User: How does this 83-residue minibinder sit on its target, the N-acyltransferase YncA from Bacillaceae?

Target: MLNVRIANPKDAEKIVAIKKDIVMTNDVLLRLPEDKQETADEYQQKMQKKQDNGGLTLIVERTDEVIGFLSFSRPSYKRLYHTGSFGISVKPEHSNLGAGTKLLSYLIRWAKEQGELEKINLDVFSNNKPAIHLYQKLGFKEEGKQVNQIKLKDGSYADIIFMSLSL

Starting binder: SEYEELFERFLRSLDRFAELAKENPGARQPYQIYQHLVARFAIAIDNGGSSFFDGDDFGDLTFLREQVARAAERILEKVRRRR

The two are predicted to dock like this:
């Protein structure tokens, strides 16, 4: 039922809508609702630039509805080009369907095929337990954390956790 | 360009901090964090200095600069402390 594919330019509008909804409904991202949000055109341009630099944007669909995406970027600097970082989002109402696993599994398989990629990085707020569980399940290991760097909306604090997967 | 100059300073410090972490095991974790953040900083610069990165918005260059500085500070703190 779930289909993962490489995003095309017209997916940008749906991706931006998902990003906005996550910001409005969850406290797991640095961006706040009052911060400037990207337009579909801005995002489309970034998708193309990312792809030109050896990155990847994936979407996951359920019966023609885009329910999630993954964005993988590589730094253009030669000393760092063996690495990349990703972000992943799935609509909350579809979060129990294994969409995140399918997106991330696709990325890992694709990255191994690139030959020059050696490491996939991520950073995640400590309060985002479902995401951390997903990453651990797929073999990511914690490299460290910076304690209490994020003040959440409810006044409590979260750490920034740094994880990576060696390919 | 201000952030590009700062990034070049972060890159130059990578080798120095790698040596310090090799000599001081307590500095290893903050050095790994430093490496991670420098790579994230590079991606943010590649995106035209955009404040926000796809789907996982740690990408504000001001915030990233602060986190890089914290990691560097922790490396140096571990080196200064006798073990």
């Amino acid at each position: 039922m779930l289909n993962v594919r490489i995003a095309n330019p017209k997916d940008a509008e749906k991706i931006v809508a998902i990003k906005k909804d996550i910001v409005m409904t969850n406290d797991v991202l640095l961006r706040l609702p009052e911060d400037k949000q990207e337009t579909a055109d801005e995002y489309q341009q970034k998708m193309q630039k990312k792809q030109d630099n050896g990155g990847l944007t994936l979407i996951v669909e359920r019966t023609d509805e885009v329910i999630g995406f993954l964005s993988f970027s590589r730094p253009s600097y030669k000393r760092l080009y063996h690495t990349g970082s990703f972000g992943i989002s799935v609509k909350p109402e579809h979060s129990n369907l294994g969409a995140g696993t399918k997106l991330l599994s696709y990325l890992i398989r694709w990255a191994k095929e690139q030959g020059e990629l050696e490491k996939i990085n991520l950073d995640v707020f400590s309060n985002n337990k479902p995401a951390i569980h997903l990453y651990q399940k797929l073999g990511f290991k914690e490299e460290g954390k910076q304690v209490n760097q994020i003040k959440l909306k409810d006044g409590s604090y979260a750490d920034i956790i740094f994880m990576s997967l060696s390919l | 360009s201000e952030y590009e100059e700062l990034f070049e300073r972060f890159l130059r410090s990578l080798d120095r901090f790698a040596e310090l972490a090799k000599e001081n095991p307590g500095a290893r974790q903050p050095y790994q964090i430093y490496q991670h953040l420098v790579a994230r900083f590079a991606i943010a610069i590649d995106n035209g200095g955009s404040s926000f990165f796809d789907g996982d918005d740690f990408g504000d260059l001001t915030f990233l600069r602060e986190q890089v500085a914290r990691a560097a500070e922790r490396i140096l703190e571990k080196v200064r402390r006798r073990r």

Reply: Its second helix supplies most of the interface, reaching target residues from Pro75 to Asp123 and Phe162. The first helix meets target Tyr77 and Arg79, and the third meets target Gln149 and Ile160. All structures and binding effects here are computed, not measured. Each mutant is compared with its parent, the best binder so far.

User: Would I regret ordering histidine in place of Phe58?

Reply: Not really; predicted binding is about unchanged. This binder loop residue loses its packing against target Asp123, Val124, Phe125 and Ile160, which suggests those contacts are dispensable. The starting design remains the parent.

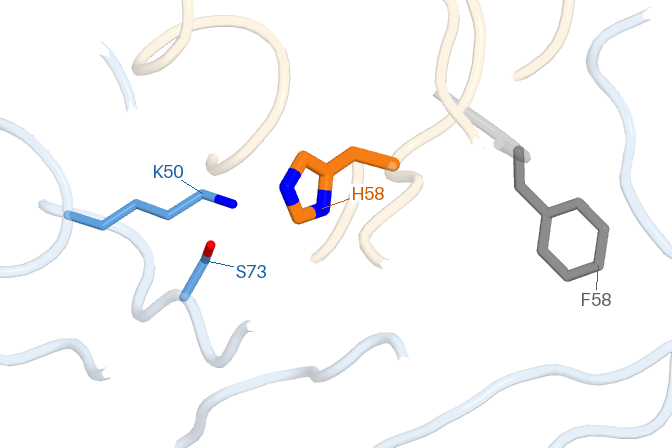
Histidine (orange) replaces Phe58 (gray), with target Lys50 and Ser73 (blue) and the old binder overlaid on the new pose. Only one of the repeated predictions is pictured each time, with dashes for its possible hydrogen bonds; the text counts only contacts that most of the models share.

User: Does histidine in place of Leu11 make a tighter or looser binder?

Reply: Looser, by prediction. Leucine on the first helix rests against target Tyr77, whereas histidine lies against Arg79 and Leu80. The tyrosine ring may prefer a nonpolar neighbor.

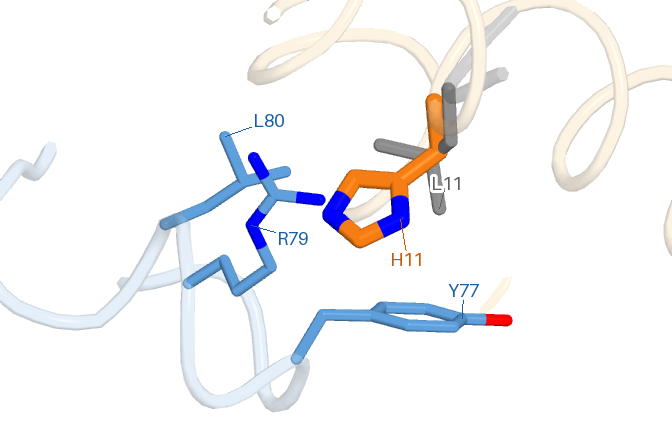
Histidine replaces Leu11, with target Tyr77, Arg79 and Leu80.

User: Do asparagines in place of Phe7 and Gln29, with leucine in place of Asp46, leave affinity intact?

Reply: No, predicted affinity drops sharply, and the mutant cannot be placed reliably. In the parent, Phe7 covers target Tyr77 and Leu80, Gln29 touches target Gly144, and Asp46 hydrogen-bonds to target Ser76. Leucine's side chain cannot make such bonds, but any replacement could be responsible.

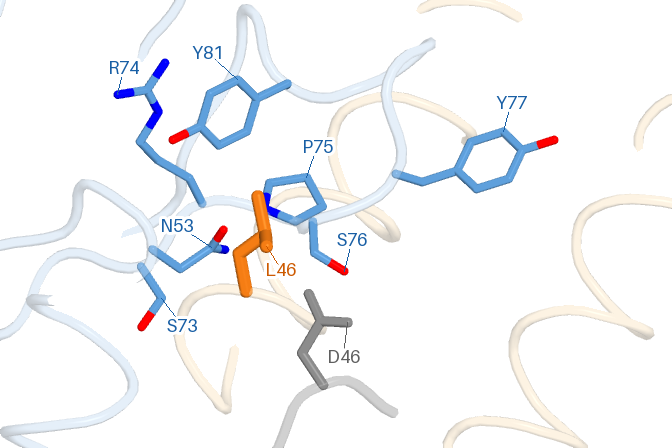
Leucine replaces Asp46, overlaid on the parent's pose, with target Ser76 and Tyr77.

User: Up, down or flat: glutamine in place of Arg40, glutamate in place of Asp56 and lysine in place of Arg70?

Reply: Flat, as modelled. Binder Gln40 trades a salt bridge to target Asp123 for a hydrogen bond, Glu56 touches target Gly87, and Lys70 bonds to target Gln149. Keeping polar partners may suffice.

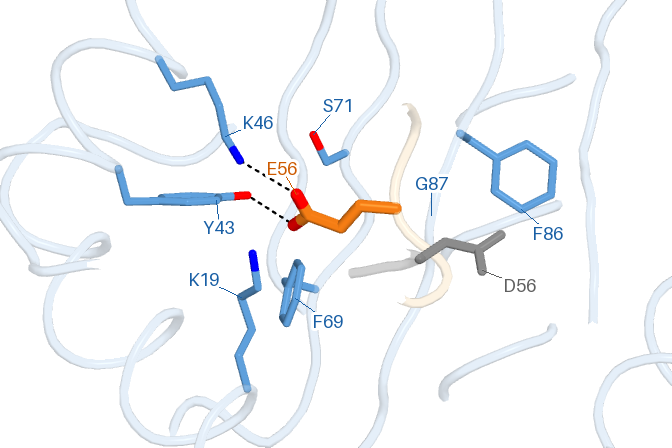
Glutamate replaces Asp56, with target Phe86 and Gly87.

User: Is binding impaired by phenylalanine in place of Leu37, leucine in place of Ile43 and glutamate in place of Arg70?

Reply: Yes, severely, in the prediction. Binder Phe37 and Leu43 keep the old partners, but Glu70 only grazes target Gln149, and binder Gln29 and Ile33 lose target Gly144. Added bulk or reversed charge could be the cause.

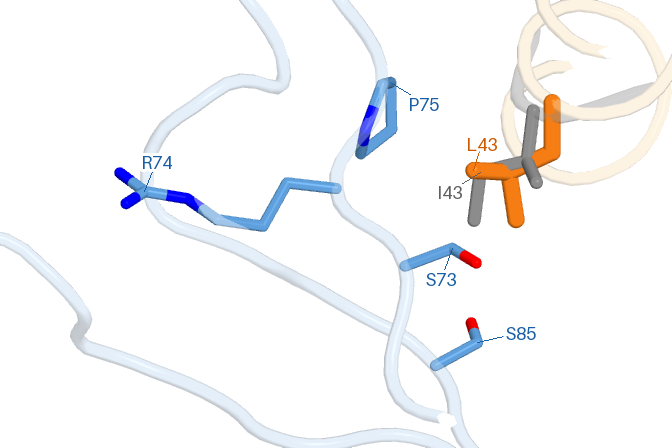
Leucine replaces Ile43, with target Ser73, Arg74 and Pro75.

User: Is binding weaker or stronger with glutamate in place of Asp15, arginine in place of Phe52 and leucine in place of Phe53?

Reply: Weaker is the expectation. Binder Glu15 keeps the salt bridge to target Arg79, but position 52 loses its packing on target Arg31, and Leu53 finds no lasting partner. Removing the loop's aromatic rings may be the cost.

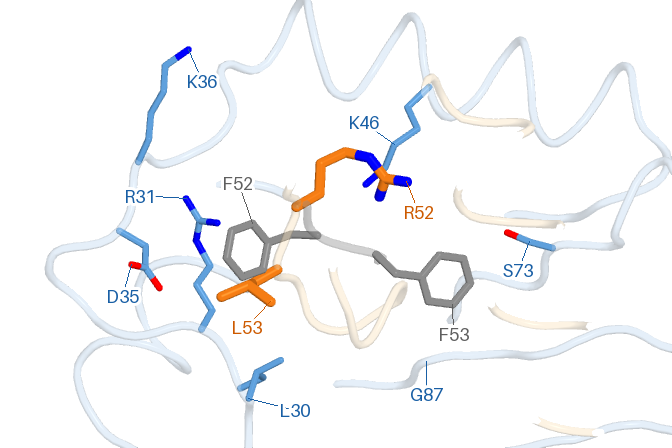
Arginine and leucine replace Phe52 and Phe53, with target Arg31 and Lys46.

User: Would I regret tyrosine in place of Asp57?

Reply: Not really; computed binding is similar. The ring reaches target Leu30 while binder Phe58 loses target Phe125, possibly an even trade.

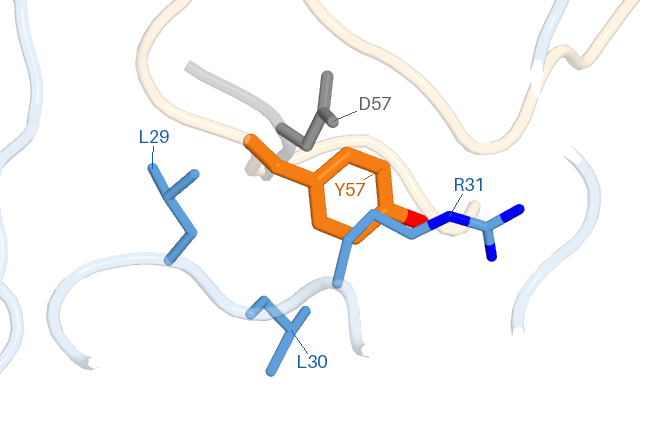
Tyrosine replaces Asp57, with target Leu29, Leu30 and Arg31.

User: Tighter or looser with glycine in place of His36?

Reply: Much looser, by prediction. Histidine nestles against target Asn121, Leu122 and Phe162 and hydrogen-bonds to Asp123 and the Leu122 backbone. Glycine keeps none of this, and its flexibility may also unsettle the second helix.

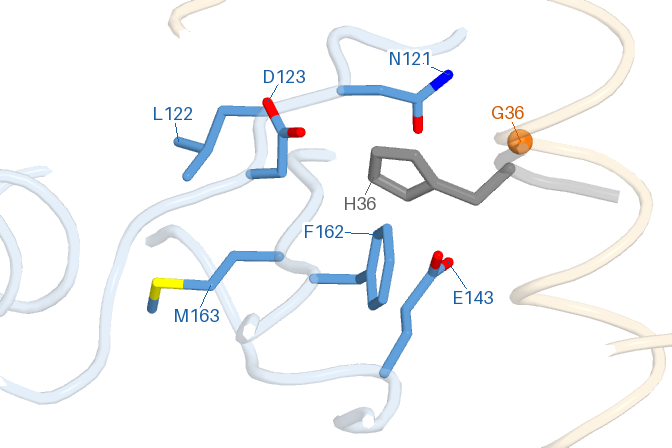
Glycine replaces His36, with target Asn121, Leu122, Asp123 and Phe162.

User: Does glutamine in place of Ala39 leave affinity intact?

Reply: Predicted affinity actually increases. Alanine hardly reaches the target, whereas glutamine extends from the second helix to target Pro75 and hydrogen-bonds to Thr83 and the Gly84 backbone. Its amide probably satisfies polar groups there. Binder His36 also switches its bonding from target Leu122 and Asp123 to Glu143. This mutant becomes the parent.

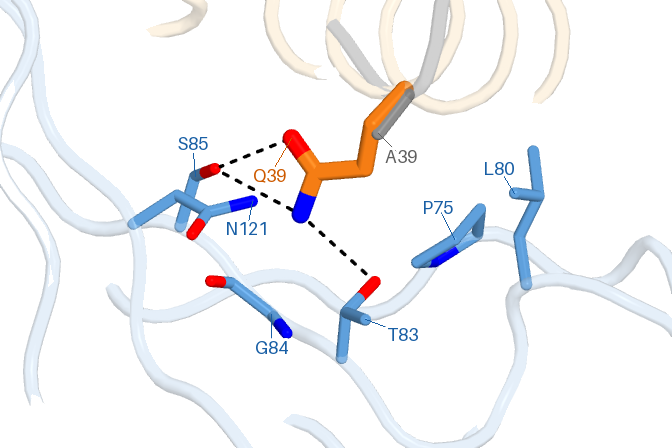
Glutamine replaces Ala39, with target Pro75, Thr83 and Gly84.

User: Up, down or flat: aspartate in place of Gln29, valine in place of Ile33 and tyrosine in place of Asn47?

Reply: Flat, as computed. Binder Tyr47 gains packing and hydrogen bonds around target Lys50 and Asn53, Val33 keeps isoleucine's partners, and Asp29 loses target Gly144. The parent stays.

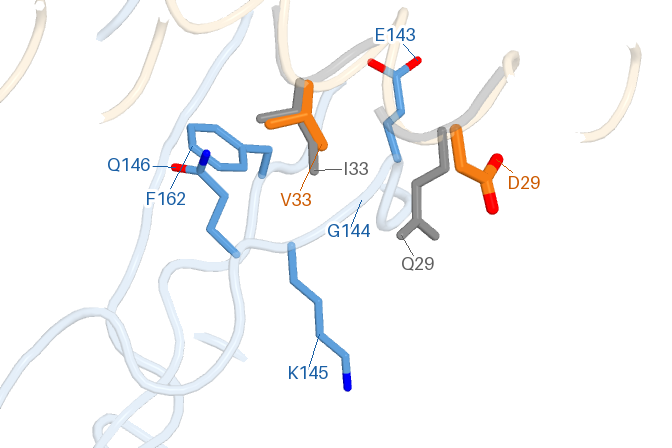
Valine and aspartate replace Ile33 and Gln29, with target Glu143, Gly144 and Phe162.

User: Is binding impaired by isoleucine in place of Asp15, glycine in place of Ala42 and tyrosine in place of Phe63?

Reply: Yes, predicted binding falls steeply, and no dependable pose emerges. Isoleucine cannot form the salt bridge to target Arg79, glycine may weaken the helix, and tyrosine adds a hydroxyl to a ring that meets nonpolar target Leu30 and Ile150 in the parent. Their effects cannot be separated.

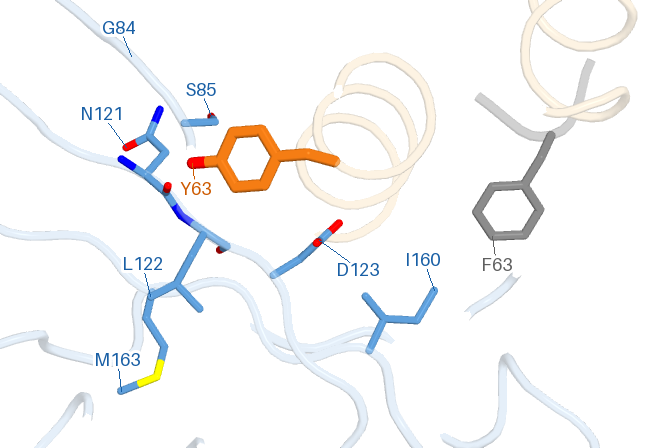
Tyrosine replaces Phe63, overlaid on the parent's pose, with target Asp123 and Ile160.

User: Weaker or stronger with asparagine in place of Gln29, glutamate in place of Gln39 and alanine in place of Phe53?

Reply: Much weaker, as modelled, and the binder shifts. Its Glu39 loses the bonds to target Thr83 and Gly84, perhaps because a carboxylate cannot donate hydrogen bonds. Binder Asn29 and Ala53 also lose their contacts, so the cause may be shared.

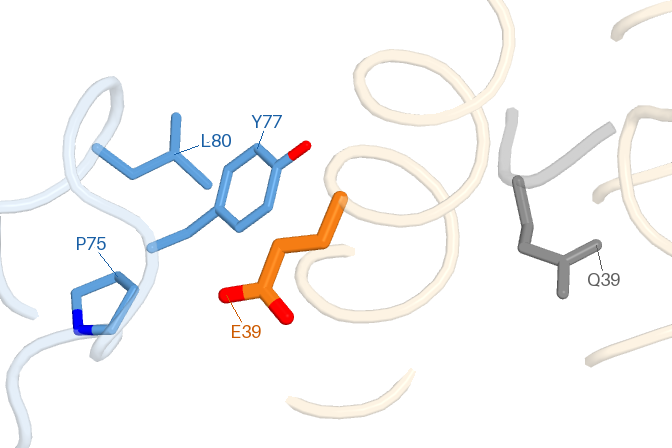
Glutamate replaces Gln39, with target Pro75 and Leu80 and the old binder overlaid on the new pose.

User: Would I regret asparagine in place of Phe7, valine in place of Ala42 and leucine in place of Asp46?

Reply: Probably; predicted binding is far worse, with no trustworthy pose. The replacements at 7 and 46 again fare poorly together, suggesting that the hold on target Tyr77, Ser76 or both matters, though valine may contribute.

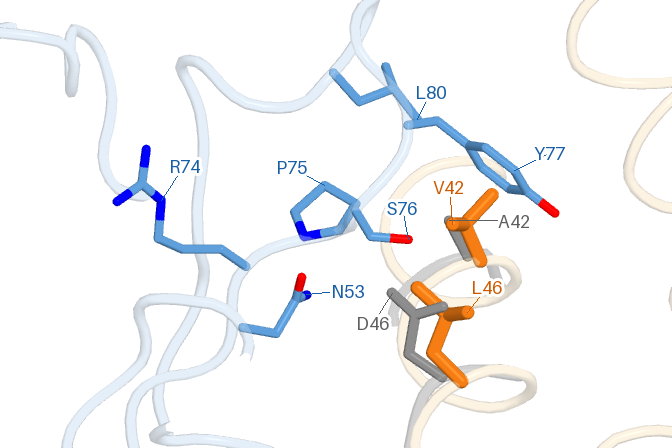
Leucine and valine replace Asp46 and Ala42, with target Pro75, Ser76 and Tyr77.

User: Tighter or looser with only tyrosine in place of Asn47?

Reply: Neither; predicted affinity roughly matches the parent's. Asparagine only brushes target Lys46, while tyrosine lies against target Lys49, Lys50 and Ser73 and bonds to Asn53 and the Arg74 backbone. The contacts don't explain the lack of gain.

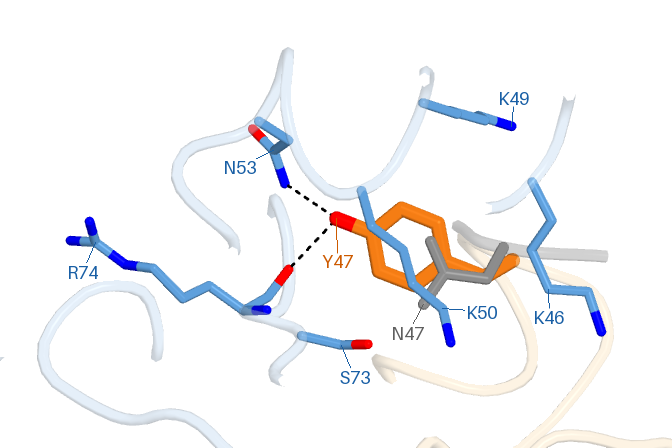
Tyrosine replaces Asn47, with target Lys49, Lys50 and Asn53.

User: Is affinity intact with aspartate in place of Gln29, glutamate in place of Asp46 and tyrosine in place of Phe58?

Reply: No, computed affinity drops. Binder Glu46 still bonds to target Ser76, but Asp29 loses target Gly144, and the ring at 58 moves from target Ser85 and Phe86 to Asp123 and Ile160. No single cause stands out.

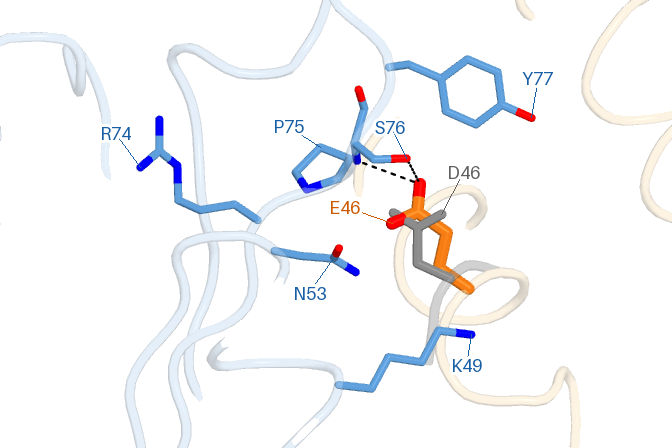
Glutamate replaces Asp46, with target Lys49, Pro75 and Ser76.

User: Up, down or flat: proline in place of Ser51?

Reply: Flat, by prediction. Serine has no stable partner, while proline's backbone bonds to target Arg31, and binder Asp54 gains a salt bridge to target Lys19. Extra loop contacts again seem to add little.

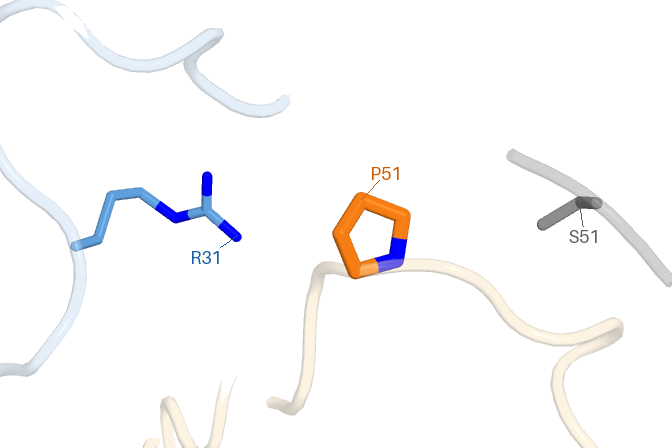
Proline replaces Ser51, with target Arg31 and the old binder overlaid on the new pose.

User: Is binding impaired by aspartate in place of Arg12, valine in place of Ile33 and tyrosine in place of Asn47?

Reply: Not at all; predicted binding is enhanced, and all three are kept. Binder Val33 retains isoleucine's partners, Tyr47 repeats its earlier contacts and adds target Lys46, and binder Gln67 gains bonds to target Gln146. Position 12 has no steady contact either way, though its reversed charge might suit target Arg79 at a distance. Tyr47 alone brings no gain, so credit stays with the combination.

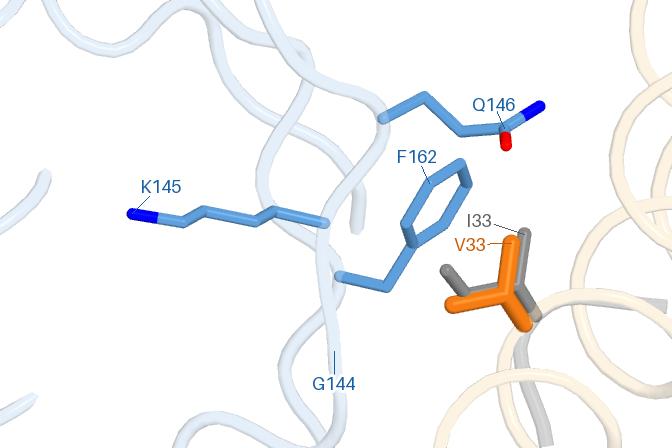
Valine replaces Ile33, with target Gly144, Lys145, Gln146 and Phe162.

User: Which design is best overall?

Reply: The one carrying Asp12, Val33, Gln39 and Tyr47. It is predicted to bind far better than the starting design, with a confidently modelled interface.

Final binder: SEYEELFERFLDSLDRFAELAKENPGARQPYQVYQHLVQRFAIAIDYGGSSFFDGDDFGDLTFLREQVARAAERILEKVRRRR

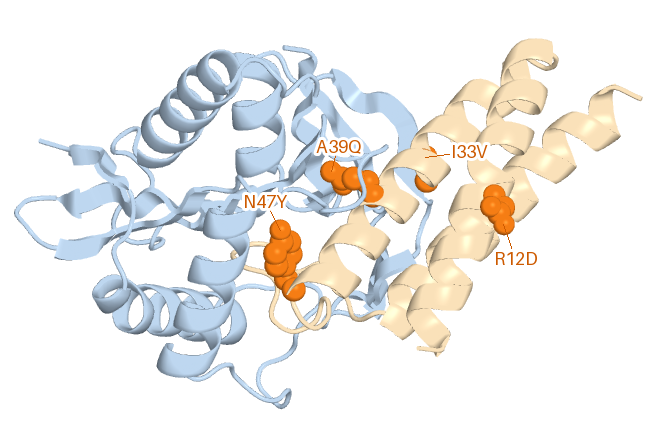
The final complex, with the target pale blue, the binder pale orange and changed side chains as orange spheres.

User: What does this target want from a binder?

Reply: The predictions favor a second helix that mixes hydrogen bonding with nonpolar packing. The clearest evidence supports histidine at 36, against target Asn121 and Phe162, and glutamine at 39, reaching target Thr83 and Gly84. Around them, the favored design has aliphatic side chains at 33, 37 and 43, a hydrogen-bond donor at 40 for target Asp123, and aspartate at 46 for target Ser76. Tyrosine at 47 is favored only in combination.

On the flanking helices, it keeps nonpolar residues at 7 and 11 for target Tyr77, an acid at 15 for target Arg79, phenylalanine at 63 for target Leu30, and glutamine at 67 and a basic residue at 70 for target Gln149.

The predictions argue against glycine at 36 and histidine at 11. Less certainly, since these come in groups, they disfavor asparagine at 7 with leucine at 46, glutamate at 39 or 70, and removing the rings at 52 and 53. Added contacts alone do not ensure better predicted binding.